# Mutating a minibinder against PSF3

The target is DNA replication complex GINS protein PSF3 from Saccharomycetales.

Target sequence: MSYYDIDDILADSQKLPCKFSITIPGLGYLNGEPGCPIKENVRLELPIWLAEILAICSISNSSDYEENDEYRETTFLKLLEPEFFSPVFLNFIKSDALRLNLNPYMFYYRIVTKWSNMFGDAELVELISKALVDRASELNDLSFKLNDHFRGGNLEFMNNLDSYEKQLFKNSHKSYKDLKIWWLKKPN

Starting binder: SLEEEFILIFDLAEAISKRYSSEKLQEVLDLFEARIEVIVPYNNYSPESLRFLREFREFKKSQ

Modelled complex:
Amino acid sequence: MSYYDIDDILADSQKLPCKFSITIPGLGYLNGEPGCPIKENVRLELPIWLAEILAICSISNSSDYEENDEYRETTFLKLLEPEFFSPVFLNFIKSDALRLNLNPYMFYYRIVTKWSNMFGDAELVELISKALVDRASELNDLSFKLNDHFRGGNLEFMNNLDSYEKQLFKNSHKSYKDLKIWWLKKPN
Amino acid sequence: SLEEEFILIFDLAEAISKRYSSEKLQEVLDLFEARIEVIVPYNNYSPESLRFLREFREFKKSQ
Repeated sequence: MSYYDIDDILADSQKLPCKFSITIPGLGYLNGEPGCPIKENVRLELPIWLAEILAICSISNSSDYEENDEYRETTFLKLLEPEFFSPVFLNFIKSDALRLNLNPYMFYYRIVTKWSNMFGDAELVELISKALVDRASELNDLSFKLNDHFRGGNLEFMNNLDSYEKQLFKNSHKSYKDLKIWWLKKPN
Repeated sequence: SLEEEFILIFDLAEAISKRYSSEKLQEVLDLFEARIEVIVPYNNYSPESLRFLREFREFKKSQ
């Protein structure tokens, strides 16, 4: 099992807001009501891996060959807009990407990829890609510092990274240290 | 937990089996099985995780 597969498992556990389009017996425990059905249109949080699988059921409901009514677009599960893709959150990214706190969303860029694959949201991908480029540029600049003591904005920025950004910093900093060691040991 | 995730998988697989044709059902069940197959090595091939995989494969065959 590669380490990448572990990160994918962890990212897949991130919860998304959603609701079922039908009442399902026996699933009330998902809403804190064990032994009861989960009623249609009740809002709940489900992990991304499950949302992705059930999105296929939504897509599959558009099959014209077997559909018998006008609601063939009706999905088994309806995904709702998560807070981390809300207009407020996205406007903060537009105005101050370097101060954005992604620590609560440790696999944010993986989540963006999964969301875009489900919904084809090109504007989201473009916005987040620009933010990542800006943040990666700052990470790269910080990775070349010999002093490990950060204060003020630099410490806050390093505490606001998602897992991908943390790994990017570690790789860049290691490469800088390896180059420096090679330089100092260069034969005459 | 592991047990809670598998209970959810089985409950949903059963609910879906009542609503979809065998071809679409098989596609969804294959994806649930793939999720369980990823979880098994993550749990170090525990007897519990291996049992859930076997039980889900038997459920899938019965559909």

All structures and binding outcomes here are predictions, with no experimental measurements behind them.

## Glu5Arg/Leu31Glu

With Glu5Arg/Leu31Glu, predicted affinity decreases sharply. In the starting binder, Glu5 on helix 1 rests against target Trp49, and Leu31 on helix 2 against target Ile53 and Ile56. The variant cannot be placed reliably on the target. A carboxylate beside two isoleucines is plausibly costly, but the charge reversal may also contribute.

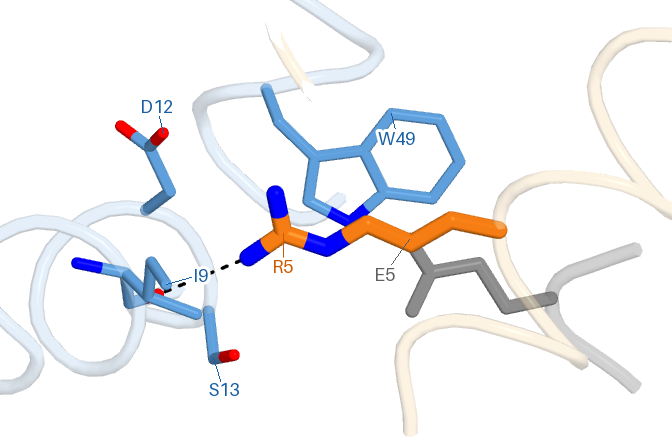
Glu5Arg, with the old side chain gray, the new one orange, and target Ile9, Asp12, Ser13 and Trp49 blue. Only one of the repeated predictions is pictured each time, with dashes for its possible hydrogen bonds; some don't hold up in repeat predictions, and the text doesn't count them.

## Glu27Asn/Val28Phe

Glu27Asn/Val28Phe is a poorer predicted binder than the start. On helix 2, Asn27 gives up a marginal contact with target Ile56. Phe28 packs against target Ile53, Ile59 and Phe76, whereas valine only grazes Ile53 and Cys57. Binder Arg35 loses its salt bridge to target Asp12, which may outweigh the added packing.

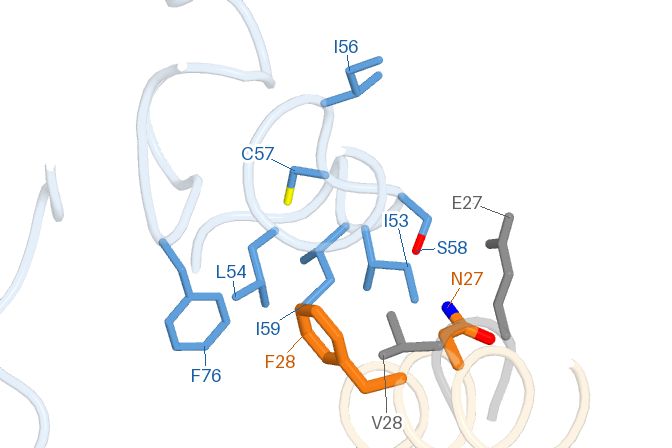
Glu27Asn/Val28Phe with target Ile53, Ile56, Ile59 and Phe76.

## Val28Phe/Phe32Tyr

The modelled interface deteriorates with Val28Phe/Phe32Tyr. Binder Phe28 meets target Ile53, Leu54 and Cys57, while the ring at 32 keeps target Trp49 and Ile53 but loses Leu50. Crowding at 28 or a hydroxyl in nonpolar surroundings could be responsible.

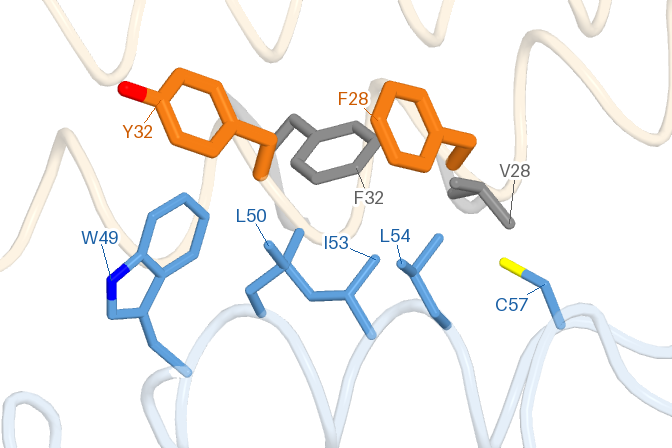
Val28Phe/Phe32Tyr with target Trp49, Leu50, Ile53, Leu54 and Cys57.

## Leu12Phe

Leu12Phe is predicted to stabilize the complex. This helix 1 leucine contacts target Phe20, Leu27 and Leu50; phenylalanine retains these and reaches Leu30 and Leu54. The larger ring probably fills the hydrophobic pocket more completely. Binder Leu8 and Tyr20 also gain contacts with target Pro47 and Ile59, respectively. This becomes the best design so far.

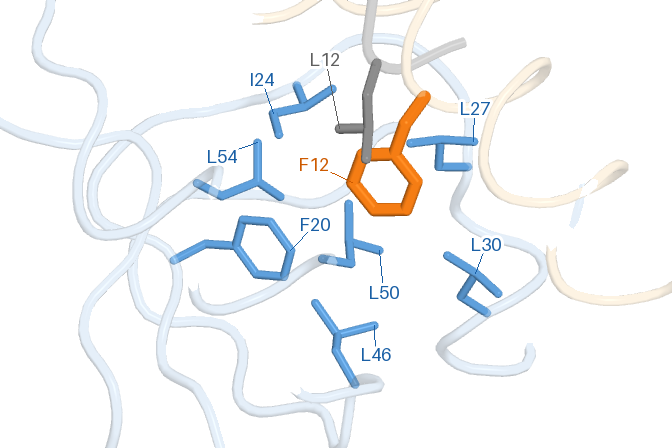
Leu12Phe among target Phe20, Leu27, Leu30, Leu50 and Leu54.

## Glu5Asp/Val38Lys

Adding Glu5Asp/Val38Lys increases predicted affinity. On helix 2, Lys38 preserves valine's contact with target Ile9 and adds salt bridges to target Asp8 and Asp12. The shorter binder Asp5 keeps the packing and hydrogen bond with target Trp49 but drops a hydrogen bond to Ser13. Charge pairing is the likely benefit, though neither mutation is tested alone. Both join Phe12 in the best design so far.

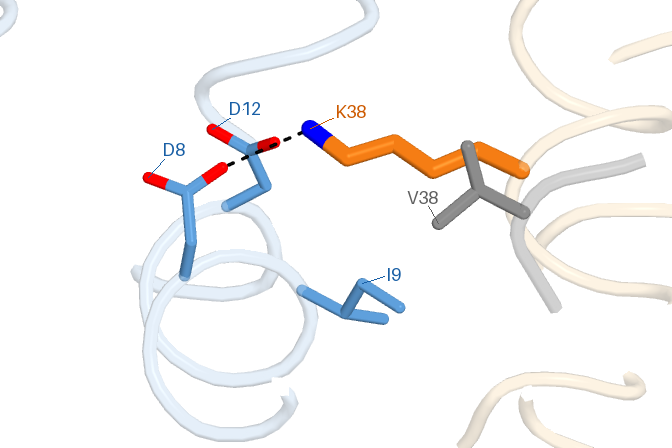
Val38Lys with target Asp8, Ile9 and Asp12.

## Ile9Asn/Phe12Tyr

Ile9Asn/Phe12Tyr gives a much poorer predicted binder. Binder residue 9 still lies against target Trp49, and Tyr12 keeps the pocket contacts apart from target Ile24, which Phe12 reaches in the best design so far. Both mutations bring polar groups to nonpolar surfaces, so the cost may come from stripping water off them.

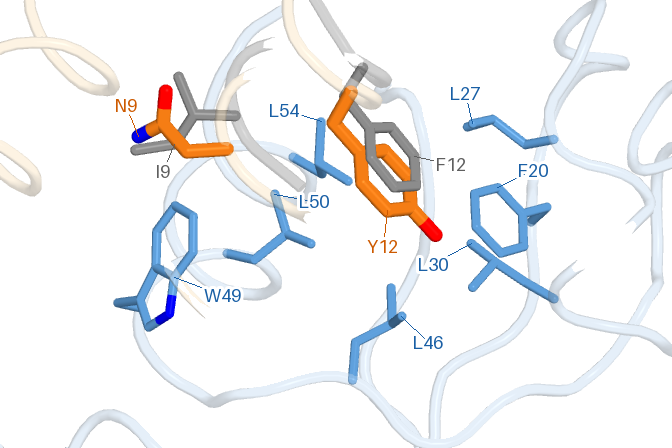
Ile9Asn/Phe12Tyr with target Phe20, Leu27, Trp49 and Leu50.

## Leu2Lys/Leu31Val

Predicted affinity decreases with Leu2Lys/Leu31Val. Near the start of helix 1, Lys2 abandons leucine's contact with target Ile9. Binder Val31 still touches target Ile53, but valine is smaller and less suited to a helix. Either change could weaken the hydrophobic packing.

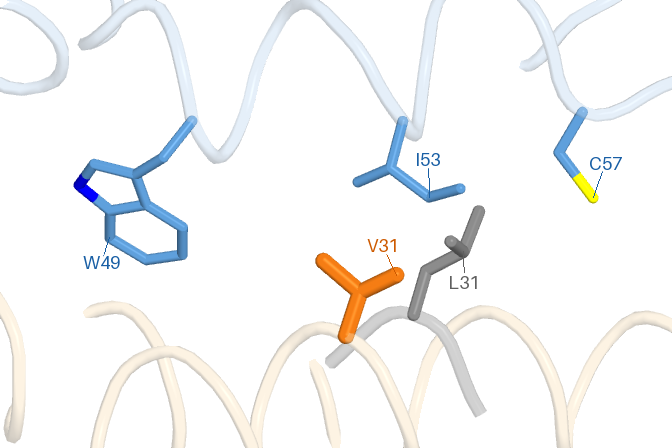
Leu31Val with target Trp49, Ile53 and Cys57.

## Phe12Met/Lys24Arg

Phe12Met/Lys24Arg is predicted to destabilize the complex substantially. Binder Met12 holds target Leu27, Leu50 and Leu54 but loses Phe20, Ile24 and Leu30. On helix 2, Lys24 lies along target Ser58 and Ile59, while arginine only brushes Ser58. A flexible chain probably replaces the ring poorly, although the two effects are not separated.

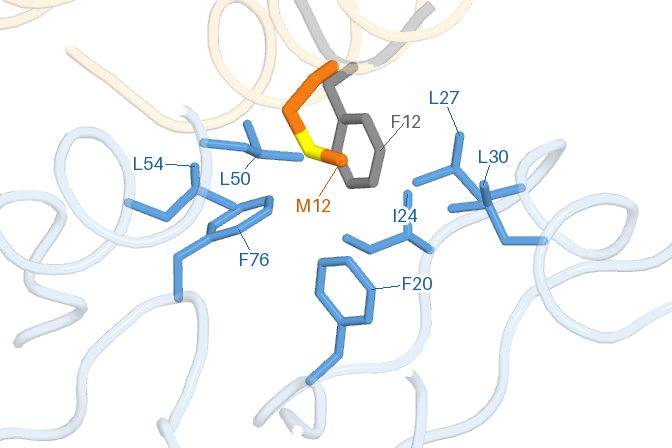
Phe12Met among target Phe20, Ile24, Leu27, Leu30, Leu50 and Leu54.

## Arg35Leu

Arg35Leu alone makes the modelled interface deteriorate sharply. Leucine preserves this helix 2 position's contact with target Trp49 but cannot form the salt bridge to target Asp12. Binder Lys38 also loses its bridge to target Asp8. Hydrophobic contact alone appears insufficient beside this acidic patch.

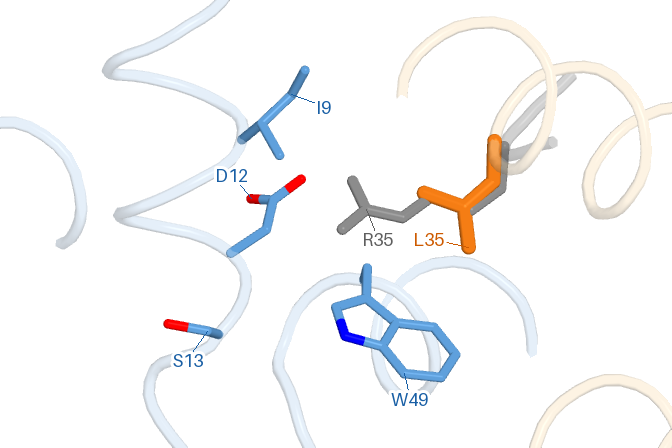
Arg35Leu with target Asp12, Ser13 and Trp49.

## Leu8Ile/Phe12Ile

A large decrease in predicted affinity follows Leu8Ile/Phe12Ile. Binder residue 8 keeps target Leu30 but trades Pro47, Trp49 and Leu50 for Tyr29. Binder Ile12 reaches only target Leu50 and Leu54. Branching close to the backbone, these isoleucines seem unable to cover the same surface from helix 1.

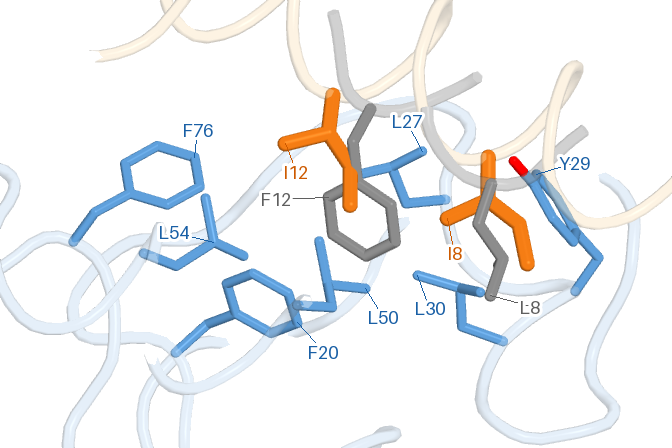
Leu8Ile/Phe12Ile with target Tyr29, Leu30, Leu50 and Leu54.

## Leu31Phe/Tyr42Glu

Leu31Phe/Tyr42Glu is a far poorer predicted binder. Binder Phe31 keeps target Ile53 and adds Cys57, while Glu42, further along helix 2, retains target Ile6 and Ile9. These contacts do not explain the drop. Placing a charge against isoleucines may contribute, as may the lost hydrogen bond between binder Asp5 and target Trp49.

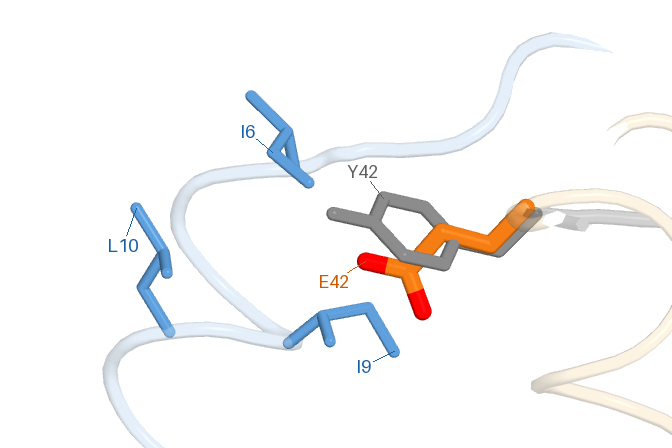
Tyr42Glu with target Ile6, Ile9 and Leu10.

## Leu25Lys

Leu25Lys leaves predicted affinity essentially unchanged. Neither side chain makes a lasting target contact from this helix 2 position, which probably explains the tolerance. The mutation is not carried forward.

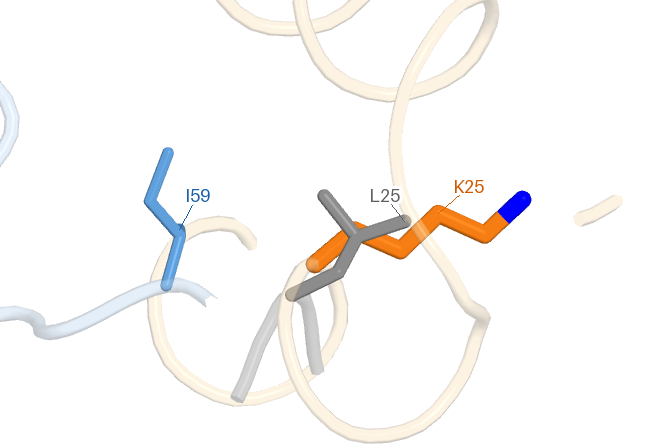
Leu25Lys with target Ile59.

## Phe12Ile

On its own, Phe12Ile is predicted to destabilize the complex strongly. Isoleucine retains target Phe20, Leu50 and Leu54 but misses Ile24, Leu27 and Leu30, and binder Asp5 parts from target Trp49. This single change supports the inference that the pocket needs the ring's breadth as well as its hydrophobicity.

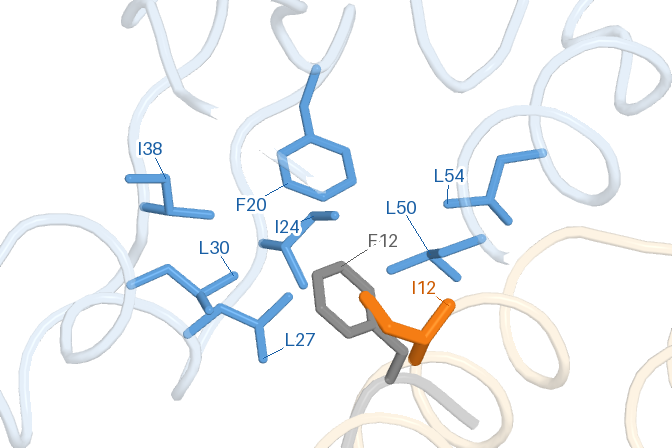
Phe12Ile among target Phe20, Ile24, Leu27, Leu30, Leu50 and Leu54.

## Ile16Ala/Arg35Ala

The modelled interface deteriorates greatly with Ile16Ala/Arg35Ala. On helix 1, residue 16 still touches target Phe76. Binder Ala35 loses both the salt bridge to target Asp12 and the packing against Trp49, merely skimming Ile53. The binder also shifts on the target, perhaps because an anchor is gone.

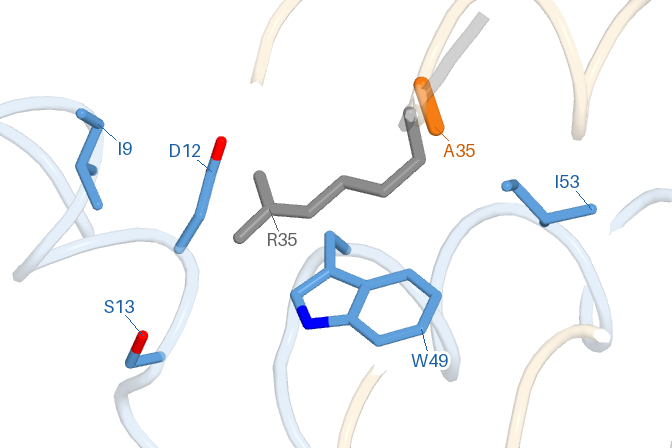
Arg35Ala with target Asp12, Trp49 and Ile53.

## Ile7Met/Arg35Ala

Ile7Met/Arg35Ala decreases predicted affinity steeply. On helix 1, Met7 loses only a faint contact with target Tyr29, whereas Ala35 again forfeits the bridge to target Asp12 and hardly reaches Trp49. Given the Arg35Leu result, the missing arginine is the likelier cause.

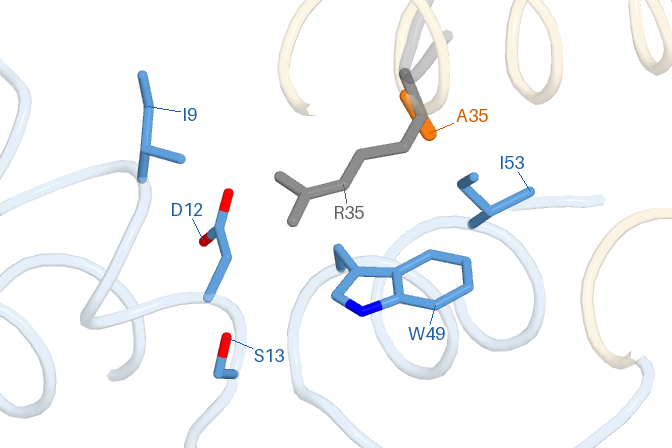
Arg35Ala with target Ile9, Asp12, Trp49 and Ile53.

## Phe12Ala/Arg35Glu

Phe12Ala/Arg35Glu yields a much poorer predicted binder. Binder Ala12 only grazes target Leu27 and Leu50. Binder Glu35 stays against target Trp49 but puts negative charge near target Asp12 and Glu52. An emptied pocket and repulsion in place of a salt bridge probably both contribute.

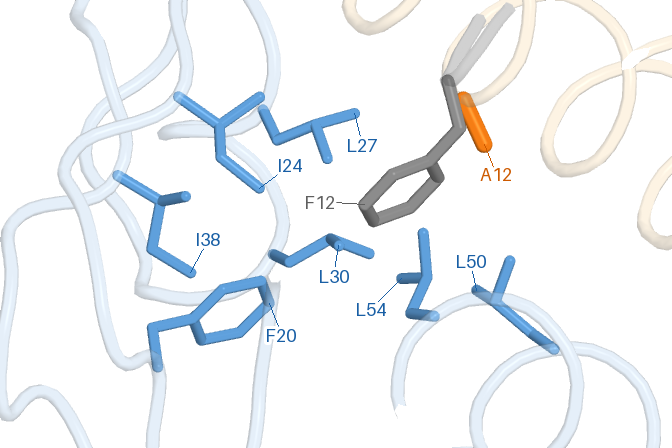
Phe12Ala among target Phe20, Leu27, Leu30 and Leu50.

## Asp11Ile

With Asp11Ile, the modelled interface deteriorates. This helix 1 aspartate touches target Leu27 and hydrogen-bonds to Tyr29. Isoleucine packs against both and against target Leu30, which binder Leu8 no longer contacts. The extra nonpolar surface apparently fails to repay the lost hydrogen bond.

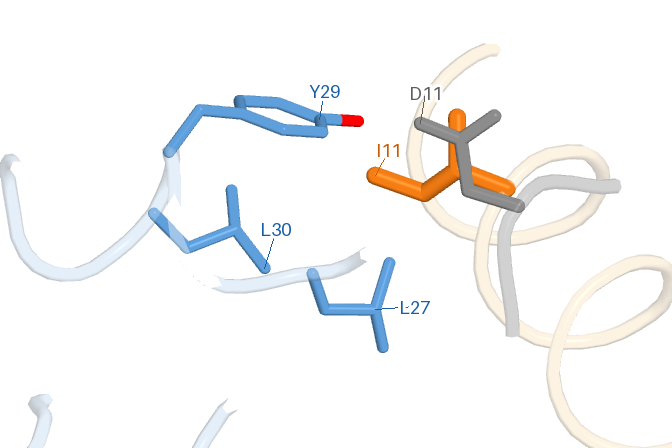
Asp11Ile with target Leu27, Tyr29 and Leu30.

## Phe12Ile/Lys38Thr

Phe12Ile/Lys38Thr is predicted to destabilize the complex severely. Binder Ile12 holds only target Leu50 and Leu54. Binder Thr38 loses the salt bridges to target Asp8 and Asp12 and scarcely meets Ile9, and the binder changes position. Phe12Ile is already very costly alone, so threonine's share is uncertain.

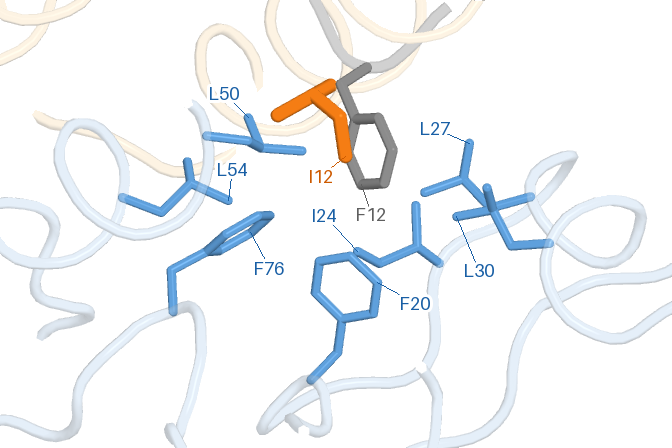
Phe12Ile with target Phe20, Leu27, Leu50 and Leu54.

## Leu12Phe/Glu5Asp/Val38Lys and what PSF3 favors

The best design overall carries Leu12Phe/Glu5Asp/Val38Lys. It is a far better predicted binder than the start, with a confidently modelled interface.

Final binder: SLEEDFILIFDFAEAISKRYSSEKLQEVLDLFEARIEKIVPYNNYSPESLRFLREFREFKKSQ

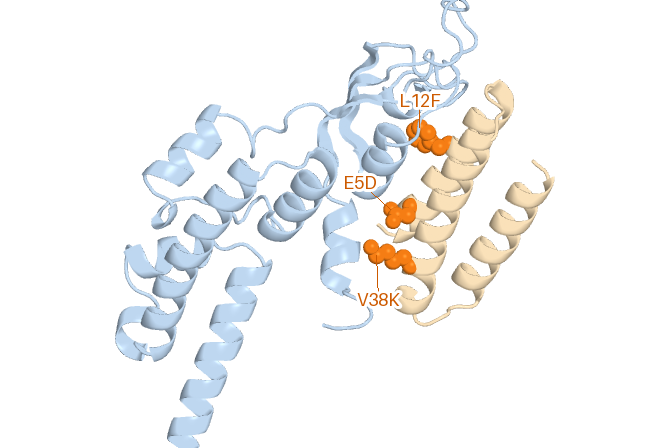
The final complex, with the target pale blue, the binder pale orange, and the side chains changed by Leu12Phe/Glu5Asp/Val38Lys as orange spheres.

The predictions favor phenylalanine at binder position 12, in the pocket lined by target Phe20, Ile24, Leu27, Leu30, Leu50 and Leu54. They also favor long, positive side chains facing the acidic patch: Arg35 pairs with target Asp12 while lying against Trp49, and Lys38 pairs with target Asp8 and Asp12. Binder Asp11 appears useful as a hydrogen-bond partner for target Tyr29.

Single mutations support the choices at 11, 12 and 35. Evidence for binder Asp5 and Lys38, and for nonpolar packing by binder Leu2, Leu8, Ile9, Leu31, Phe32 and Tyr42, comes from paired mutations and is less certain.

The models disfavor a smaller or nonaromatic residue at binder position 12, loss of the positive charge at 35, and isoleucine at 11. More tentatively, they argue against phenylalanine at 28 and against new polar or charged groups facing the target's hydrophobic surfaces.